# Editing a minibinder against a Natranaerovirga phosphoesterase

The starting design is a 64-residue minibinder with two helices, and it has no reliably predicted position on its target, a phosphoesterase from Natranaerovirga. Every structure and binding verdict here comes from computation rather than experiment.

Target sequence, possibly one domain of the protein: MSILVISDTHGKIDNVLQIIKNNKNIDLIIHLGDLVRDAETLEIIEEIKIEYIAGNCDFISKYPKEKIIEYKNKRIFLTHGHQYNVKWEYSTIKKTGKRQNADIVLFGHTHIPYLDEDEIILMNPGSISSPRGGNKLSYGIISIDNSNNIQAIIESFIK

Starting binder: PPSPEARELLAIFEAGQAMLRELREEEEEEEGDDGEERRRLREMIRELKRFLRRVWRLYKEYAQ

Each trial edits the incumbent, meaning the best design so far, and is judged against it. Edited positions always belong to the binder, and target residues are marked as such.

## The binder's two helices

Trial 1. Do S to P at position 3 and R to K at position 24 tend to improve or spoil binding?

Prediction: They seem to do neither, so the starting design remains the incumbent. Proline restricts the backbone of a loop, while lysine preserves a positive charge on helix 1. Neither design docks convincingly, leaving no contacts to compare.

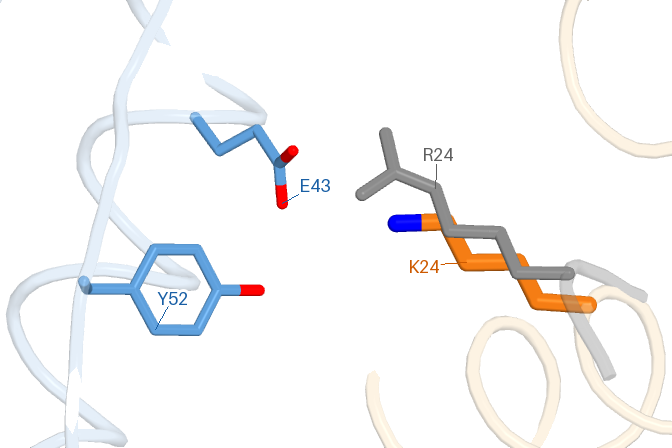
R to K at position 24 with target E43 and Y52, the old side chain in gray, the new in orange and target residues in blue. These views use one predicted model apiece and draw its polar contacts as dashes; only those that persist from model to model count as bonds in the text.

Trial 2. With E to N at position 14, K to R at position 49 and R to Q at position 53, does the binder hold more tightly or more loosely than the incumbent?

Prediction: Neither; it binds about as well, and the edits are dropped. Each helix loses a charge and position 49 stays positive, but the binder's placement remains uncertain.

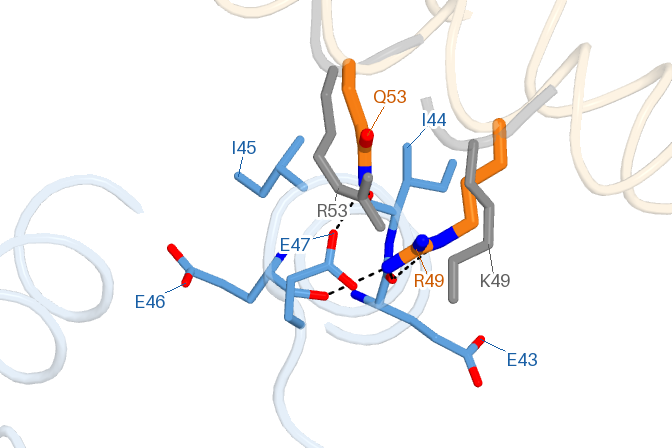
R to Q at position 53 and K to R at position 49, with target residues E43 through E47.

Trial 3. After K to L at position 49 and R to E at position 53, does the binder bind more or less avidly?

Prediction: Less avidly, it seems, and the incumbent stays. Helix 2 becomes more negative, which might suit an acidic target surface poorly, but there are no trustworthy contacts to confirm this.

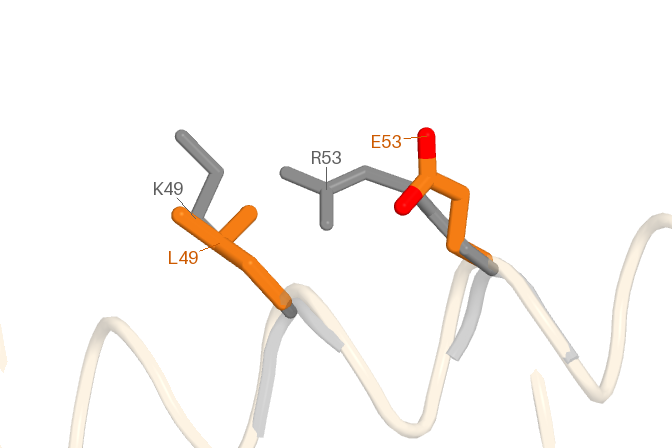
R to E at position 53 and K to L at position 49, with the old binder overlaid on the new pose and no target residue near enough to draw.

Trial 4. What would you expect from Q to L at position 17, R to K at position 21 and K to G at position 49?

Prediction: Expect weaker binding, likely, so these edits are discarded. Glycine tends to destabilize helices, but with neither design settling on the target, the cause stays open.

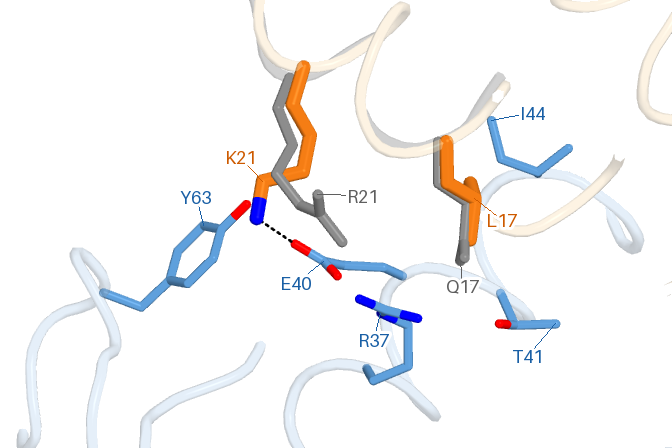
Q to L at position 17 and R to K at position 21, with target R37, E40, T41, I44 and Y63.

## Charged side chains along the helices

Trial 5. Which label fits Q to R at position 17 together with A to R at position 63: beneficial, detrimental or neutral?

Prediction: Beneficial, by a large margin, and this becomes the incumbent. The binder now has a well-defined placement. Its R17 lies against target R37, E40, T41 and I44 and forms a salt bridge with E40, despite the nearby positive charge of R37. On helix 2, binder R63 pairs with target D14.

Arginine offers a long stem for packing and a charged tip for acidic partners, which plausibly suits these sites. The edits arrive together, so neither earns sole credit.

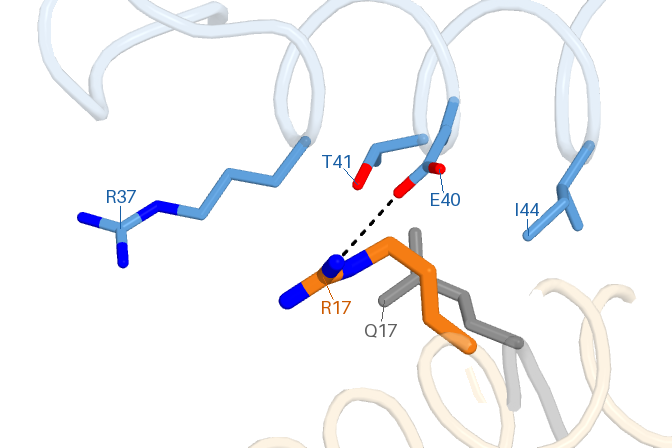
Q to R at position 17, with target R37, E40, T41 and I44.

Trial 6. Do R to G at position 17 and E to D at position 29 make a better or a worse binder?

Prediction: A worse binder, so the incumbent stands. Glycine has no side chain to replace the packing of binder R17 or its bridge to target E40. Binder E29 also pairs with target K62, a link the shorter aspartate fails to keep. Either loss could contribute.

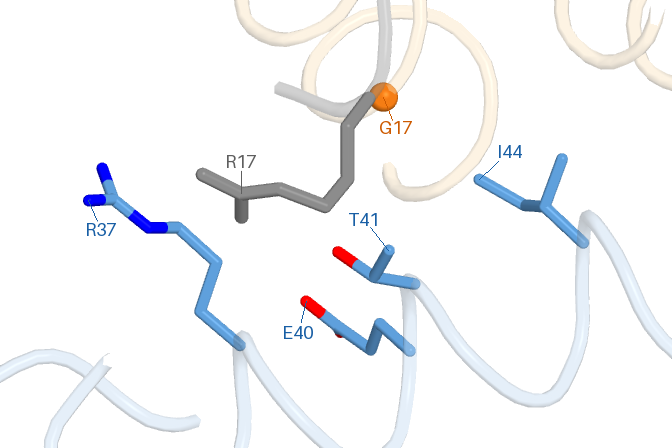
R to G at position 17, with target R37, E40, T41 and I44.

Trial 7. Do R to K at position 24 and E to A at position 28 tend to improve or spoil binding?

Prediction: They tend to improve it, and both are carried forward. Binder K24 bridges to target E43 just as arginine does, and position 28 has no lasting contact before or after. Elsewhere, binder R21 now rests against target Y63.

Alanine may steady helix 1 by interrupting a run of mutually repelling glutamates, but contacts at the edited positions do not explain the gain.

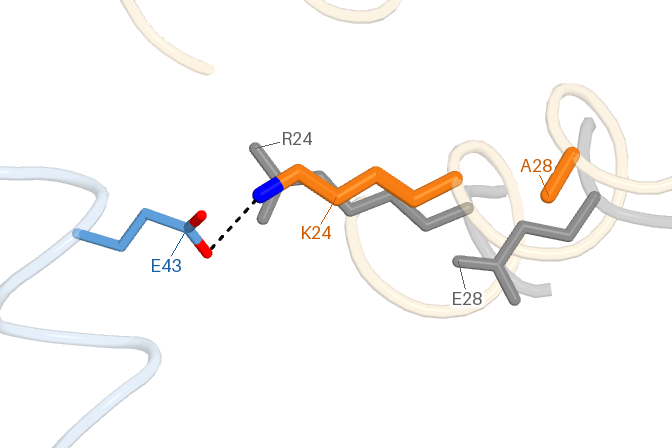
R to K at position 24 and E to A at position 28, with target E43.

## Around the target helix carrying E40 and I44

Trial 8. With F to L at position 13 and R to L at position 21, is binding tighter or looser than the incumbent's?

Prediction: Far looser, and the edits are rejected. In the incumbent, binder F13 covers target T41, I44 and I45, while binder R21 pairs with target E40 and leans on Y63. The variant has no dependable placement, perhaps because leucine supplies neither the broad ring nor the charge.

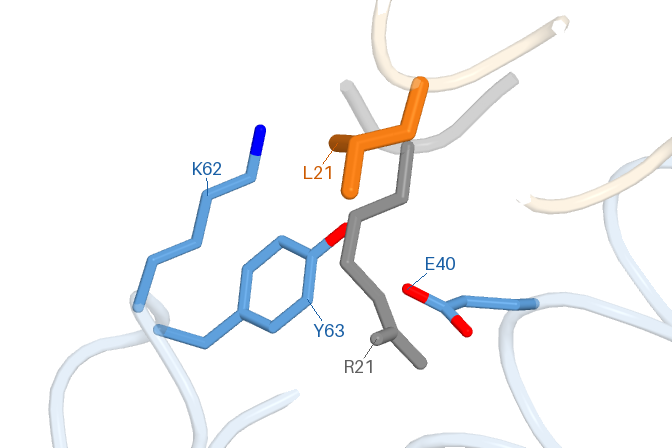
R to L at position 21, with target E40, K62 and Y63.

Trial 9. After L to E at position 20 and R to H at position 63, does the binder bind more or less avidly?

Prediction: Much less avidly, it seems, and the incumbent stays. Binder L20 sits against target I44 and binder R63 bridges to target D14, whereas the variant cannot be placed reliably. Burying glutamate against isoleucine is probably costly, and the shorter, mostly neutral histidine is a poorer partner for aspartate.

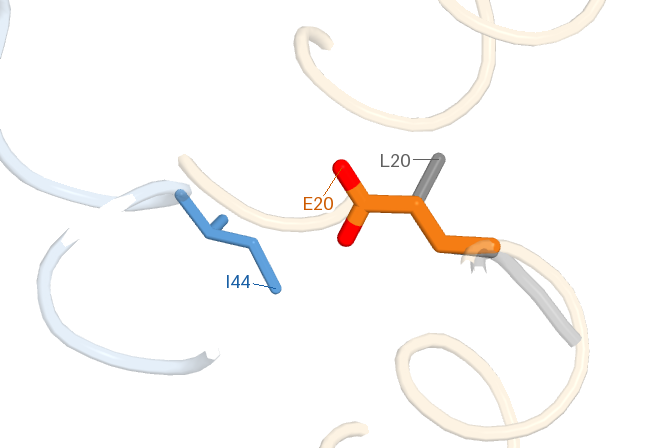
L to E at position 20 with target I44, the variant overlaid on the earlier design's pose.

Trial 10. What would you expect from R to D at position 17 and L to F at position 52?

Prediction: Expect far weaker binding, likely; neither edit is kept. Binder R17 and L52 both touch target I44 beforehand, and afterwards the docking is uncertain. Aspartate would bring a negative charge toward target E40, and phenylalanine may crowd a space that fits leucine.

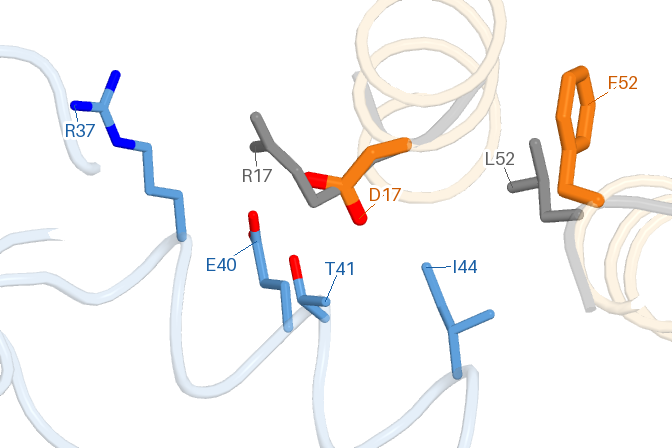
R to D at position 17 and L to F at position 52, overlaid on the earlier design's pose, with target R37, E40, T41 and I44.

Trial 11. Is R to Q at position 17, combined with R to T at position 53, beneficial, detrimental or neutral?

Prediction: Strongly detrimental, so the incumbent holds. Binder R53 lies along target I44, hydrogen-bonds to its backbone and pairs with target E47. Threonine is probably too short to do the same, and neutral glutamine cannot replace the salt bridge from binder R17 to target E40. The variant loses its defined placement.

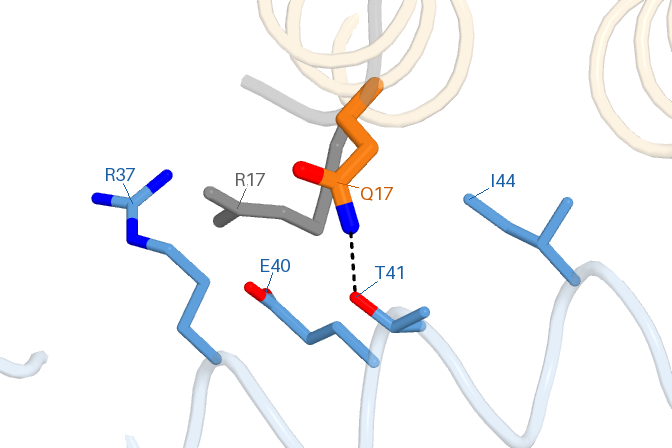
R to Q at position 17, with target R37, E40, T41 and I44.

Trial 12. Do R to F at position 17 and K to R at position 49 make a better or a worse binder?

Prediction: A much worse binder, which is set aside. Binder F17 still presses against target R37, E40 and I44 but makes no salt bridge. Binder R49 keeps lysine's contacts with target I44 and the E43 backbone, adding a hydrogen bond to the E46 backbone, and binder E14 now pairs with target R37.

However, binder F13, R21 and W56 lose their packing against target I45, Y63 and T41, respectively. The new polar links apparently fail to offset a poorer overall fit.

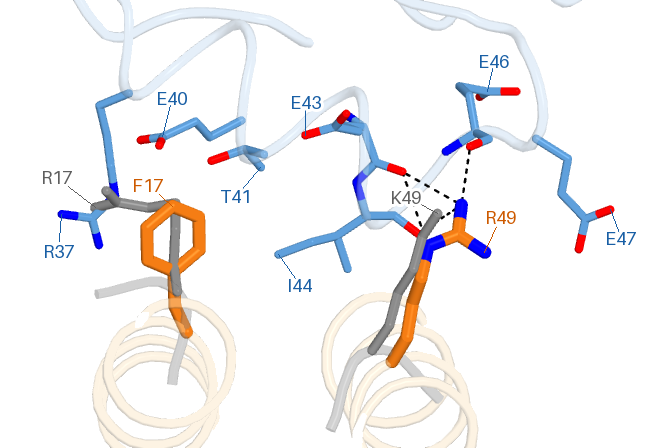
R to F at position 17 and K to R at position 49, with target residues including R37, E40, E43, I44 and E46.

## The target loop around K62 and the neighbouring helix

Trial 13. Do E to F at position 25 and E to A at position 26 tend to improve or spoil binding?

Prediction: They tend to improve it, giving a new incumbent. Binder E25 touches only target K62, whereas F25 spreads across target I60, K62 and Y63, whose nonpolar surfaces plausibly suit a ring. Position 26 makes no persistent contact in either form.

Binder R21 also reaches target I60, and binder R17 gains packing and a hydrogen bond with target T41, so the benefit may be spread along the helix.

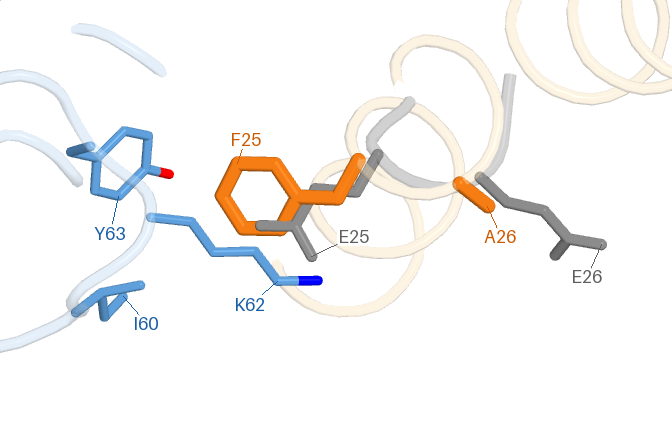
E to F at position 25 and E to A at position 26, with target I60, K62 and Y63.

Trial 14. With S to P at position 3, A to D at position 18 and K to M at position 60, does the binder hold more tightly or more loosely?

Prediction: More tightly than the incumbent, and all three edits are kept. None of these positions contacts the target consistently, before or after. Binder R17 even loses its salt bridge to target E40, and binder R21 its hydrogen bond to target Y63. The contacts leave this improvement unexplained.

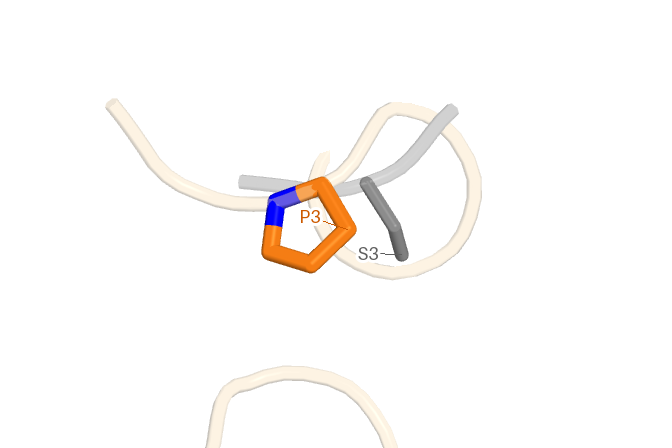
S to P at position 3, with no target residue near enough to draw.

Trial 15. After R to L at position 17 and F to W at position 25, does the binder bind more or less avidly?

Prediction: Far less avidly, it seems, so the incumbent remains. Binder W25 touches the same loop residues as phenylalanine. Binder L17 still meets target R37 and T41 but loses E40, I44 and the hydrogen bond to T41.

Binder E14 and D18 now pair with target R37, while binder R21 comes close to that like charge. Binder K49 loses its bond to the target E43 backbone, and binder W56 leaves target I13. Losing arginine is a plausible cause, though tryptophan's bulk may also shift the binder.

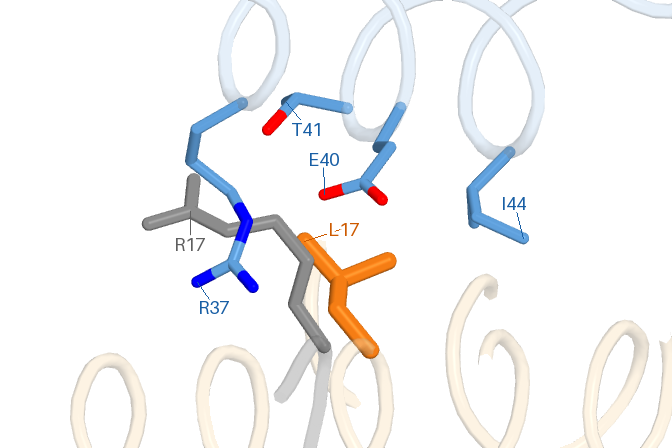
R to L at position 17, with target R37, E40, T41 and I44.

Trial 16. What would you expect from L to F at position 20, F to L at position 25 and K to I at position 49?

Prediction: Expect roughly unchanged binding, which leaves the incumbent in place. Binder F20 keeps contact with target I44 and adds E43. Binder L25 retains only target K62, while binder I49 gives up the backbone hydrogen bond and merely grazes target I44. Gains and losses may cancel, or each may be small.

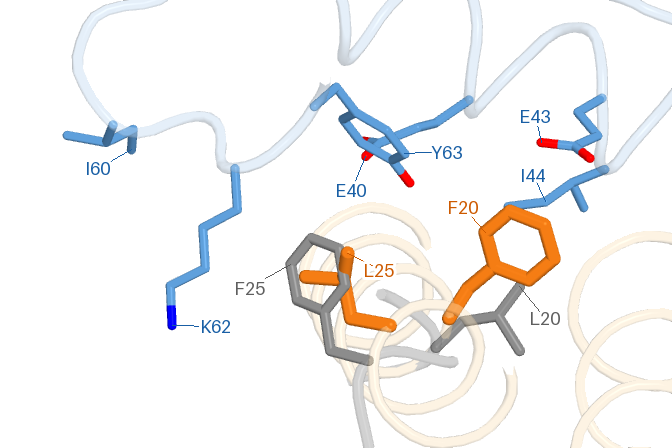
F to L at position 25 and L to F at position 20, with target E40, E43, I44, I60, K62 and Y63.

Trial 17. Which label fits P to S at position 1, F to Y at position 13 and L to E at position 20: beneficial, detrimental or neutral?

Prediction: Severely detrimental, and the edits are dropped. Binder P1 has no stable contact to lose, but binder F13 and L20 both cover target I44, and the variant no longer docks convincingly. A hydroxyl and a charge probably suit that nonpolar patch poorly. Glutamate at position 20 also features in trial 9, though never alone.

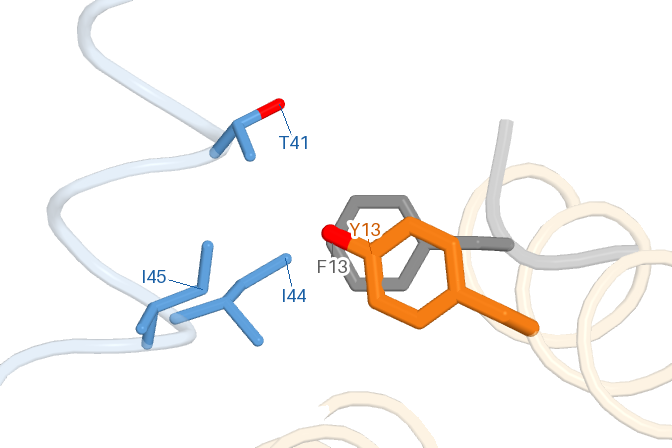
F to Y at position 13, with target T41, I44 and I45.

## The whole interface

The best design comes from trial 14 and is predicted to bind far better than the start. It accumulates the edits of trials 5, 7, 13 and 14, giving binder P3, R17, D18, K24, F25, A26, A28, M60 and R63.

Final binder: PPPPEARELLAIFEAGRDMLRELKFAEAEEEGDDGEERRRLREMIRELKRFLRRVWRLYMEYRQ

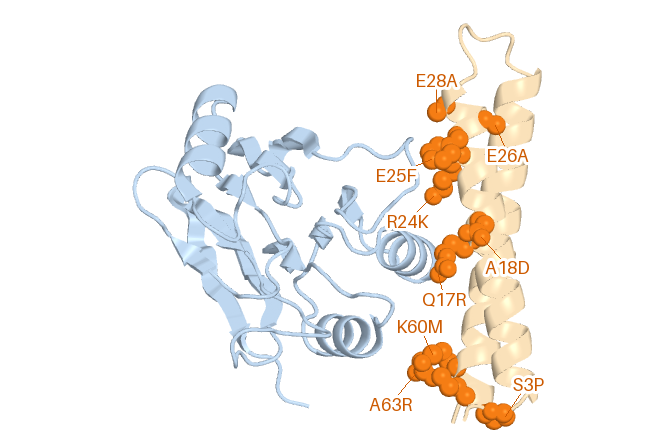
The final complex, with the target in pale blue, the binder in pale orange and side chains that differ from the start as orange spheres.

The predictions favor a nonpolar centre built around target I44, which binder F13, L20 and L52 cover, with binder W56 against target I13, T41 and I45. Phenylalanine at binder position 25 extends the packing to target I60, K62 and Y63, although leucine is tolerated there in one combination.

Around that centre, they favor long, positive side chains: binder R21, K24, R53 and R63 pair with target E40, E43, E47 and D14, respectively, and binder K49 and R53 hydrogen-bond to the target backbone. Arginine at binder position 17 has the broadest support, since every variant replacing it fares worse, though always alongside another edit. Its blend of reach, packing and polar bonding probably matters more than any one salt bridge.

The predictions argue against glutamate at binder position 20, and against combinations that replace binder F13 or strip the positive charge from positions 17, 21, 53 or 63. They also give little reason to accept new salt bridges at the expense of the central packing.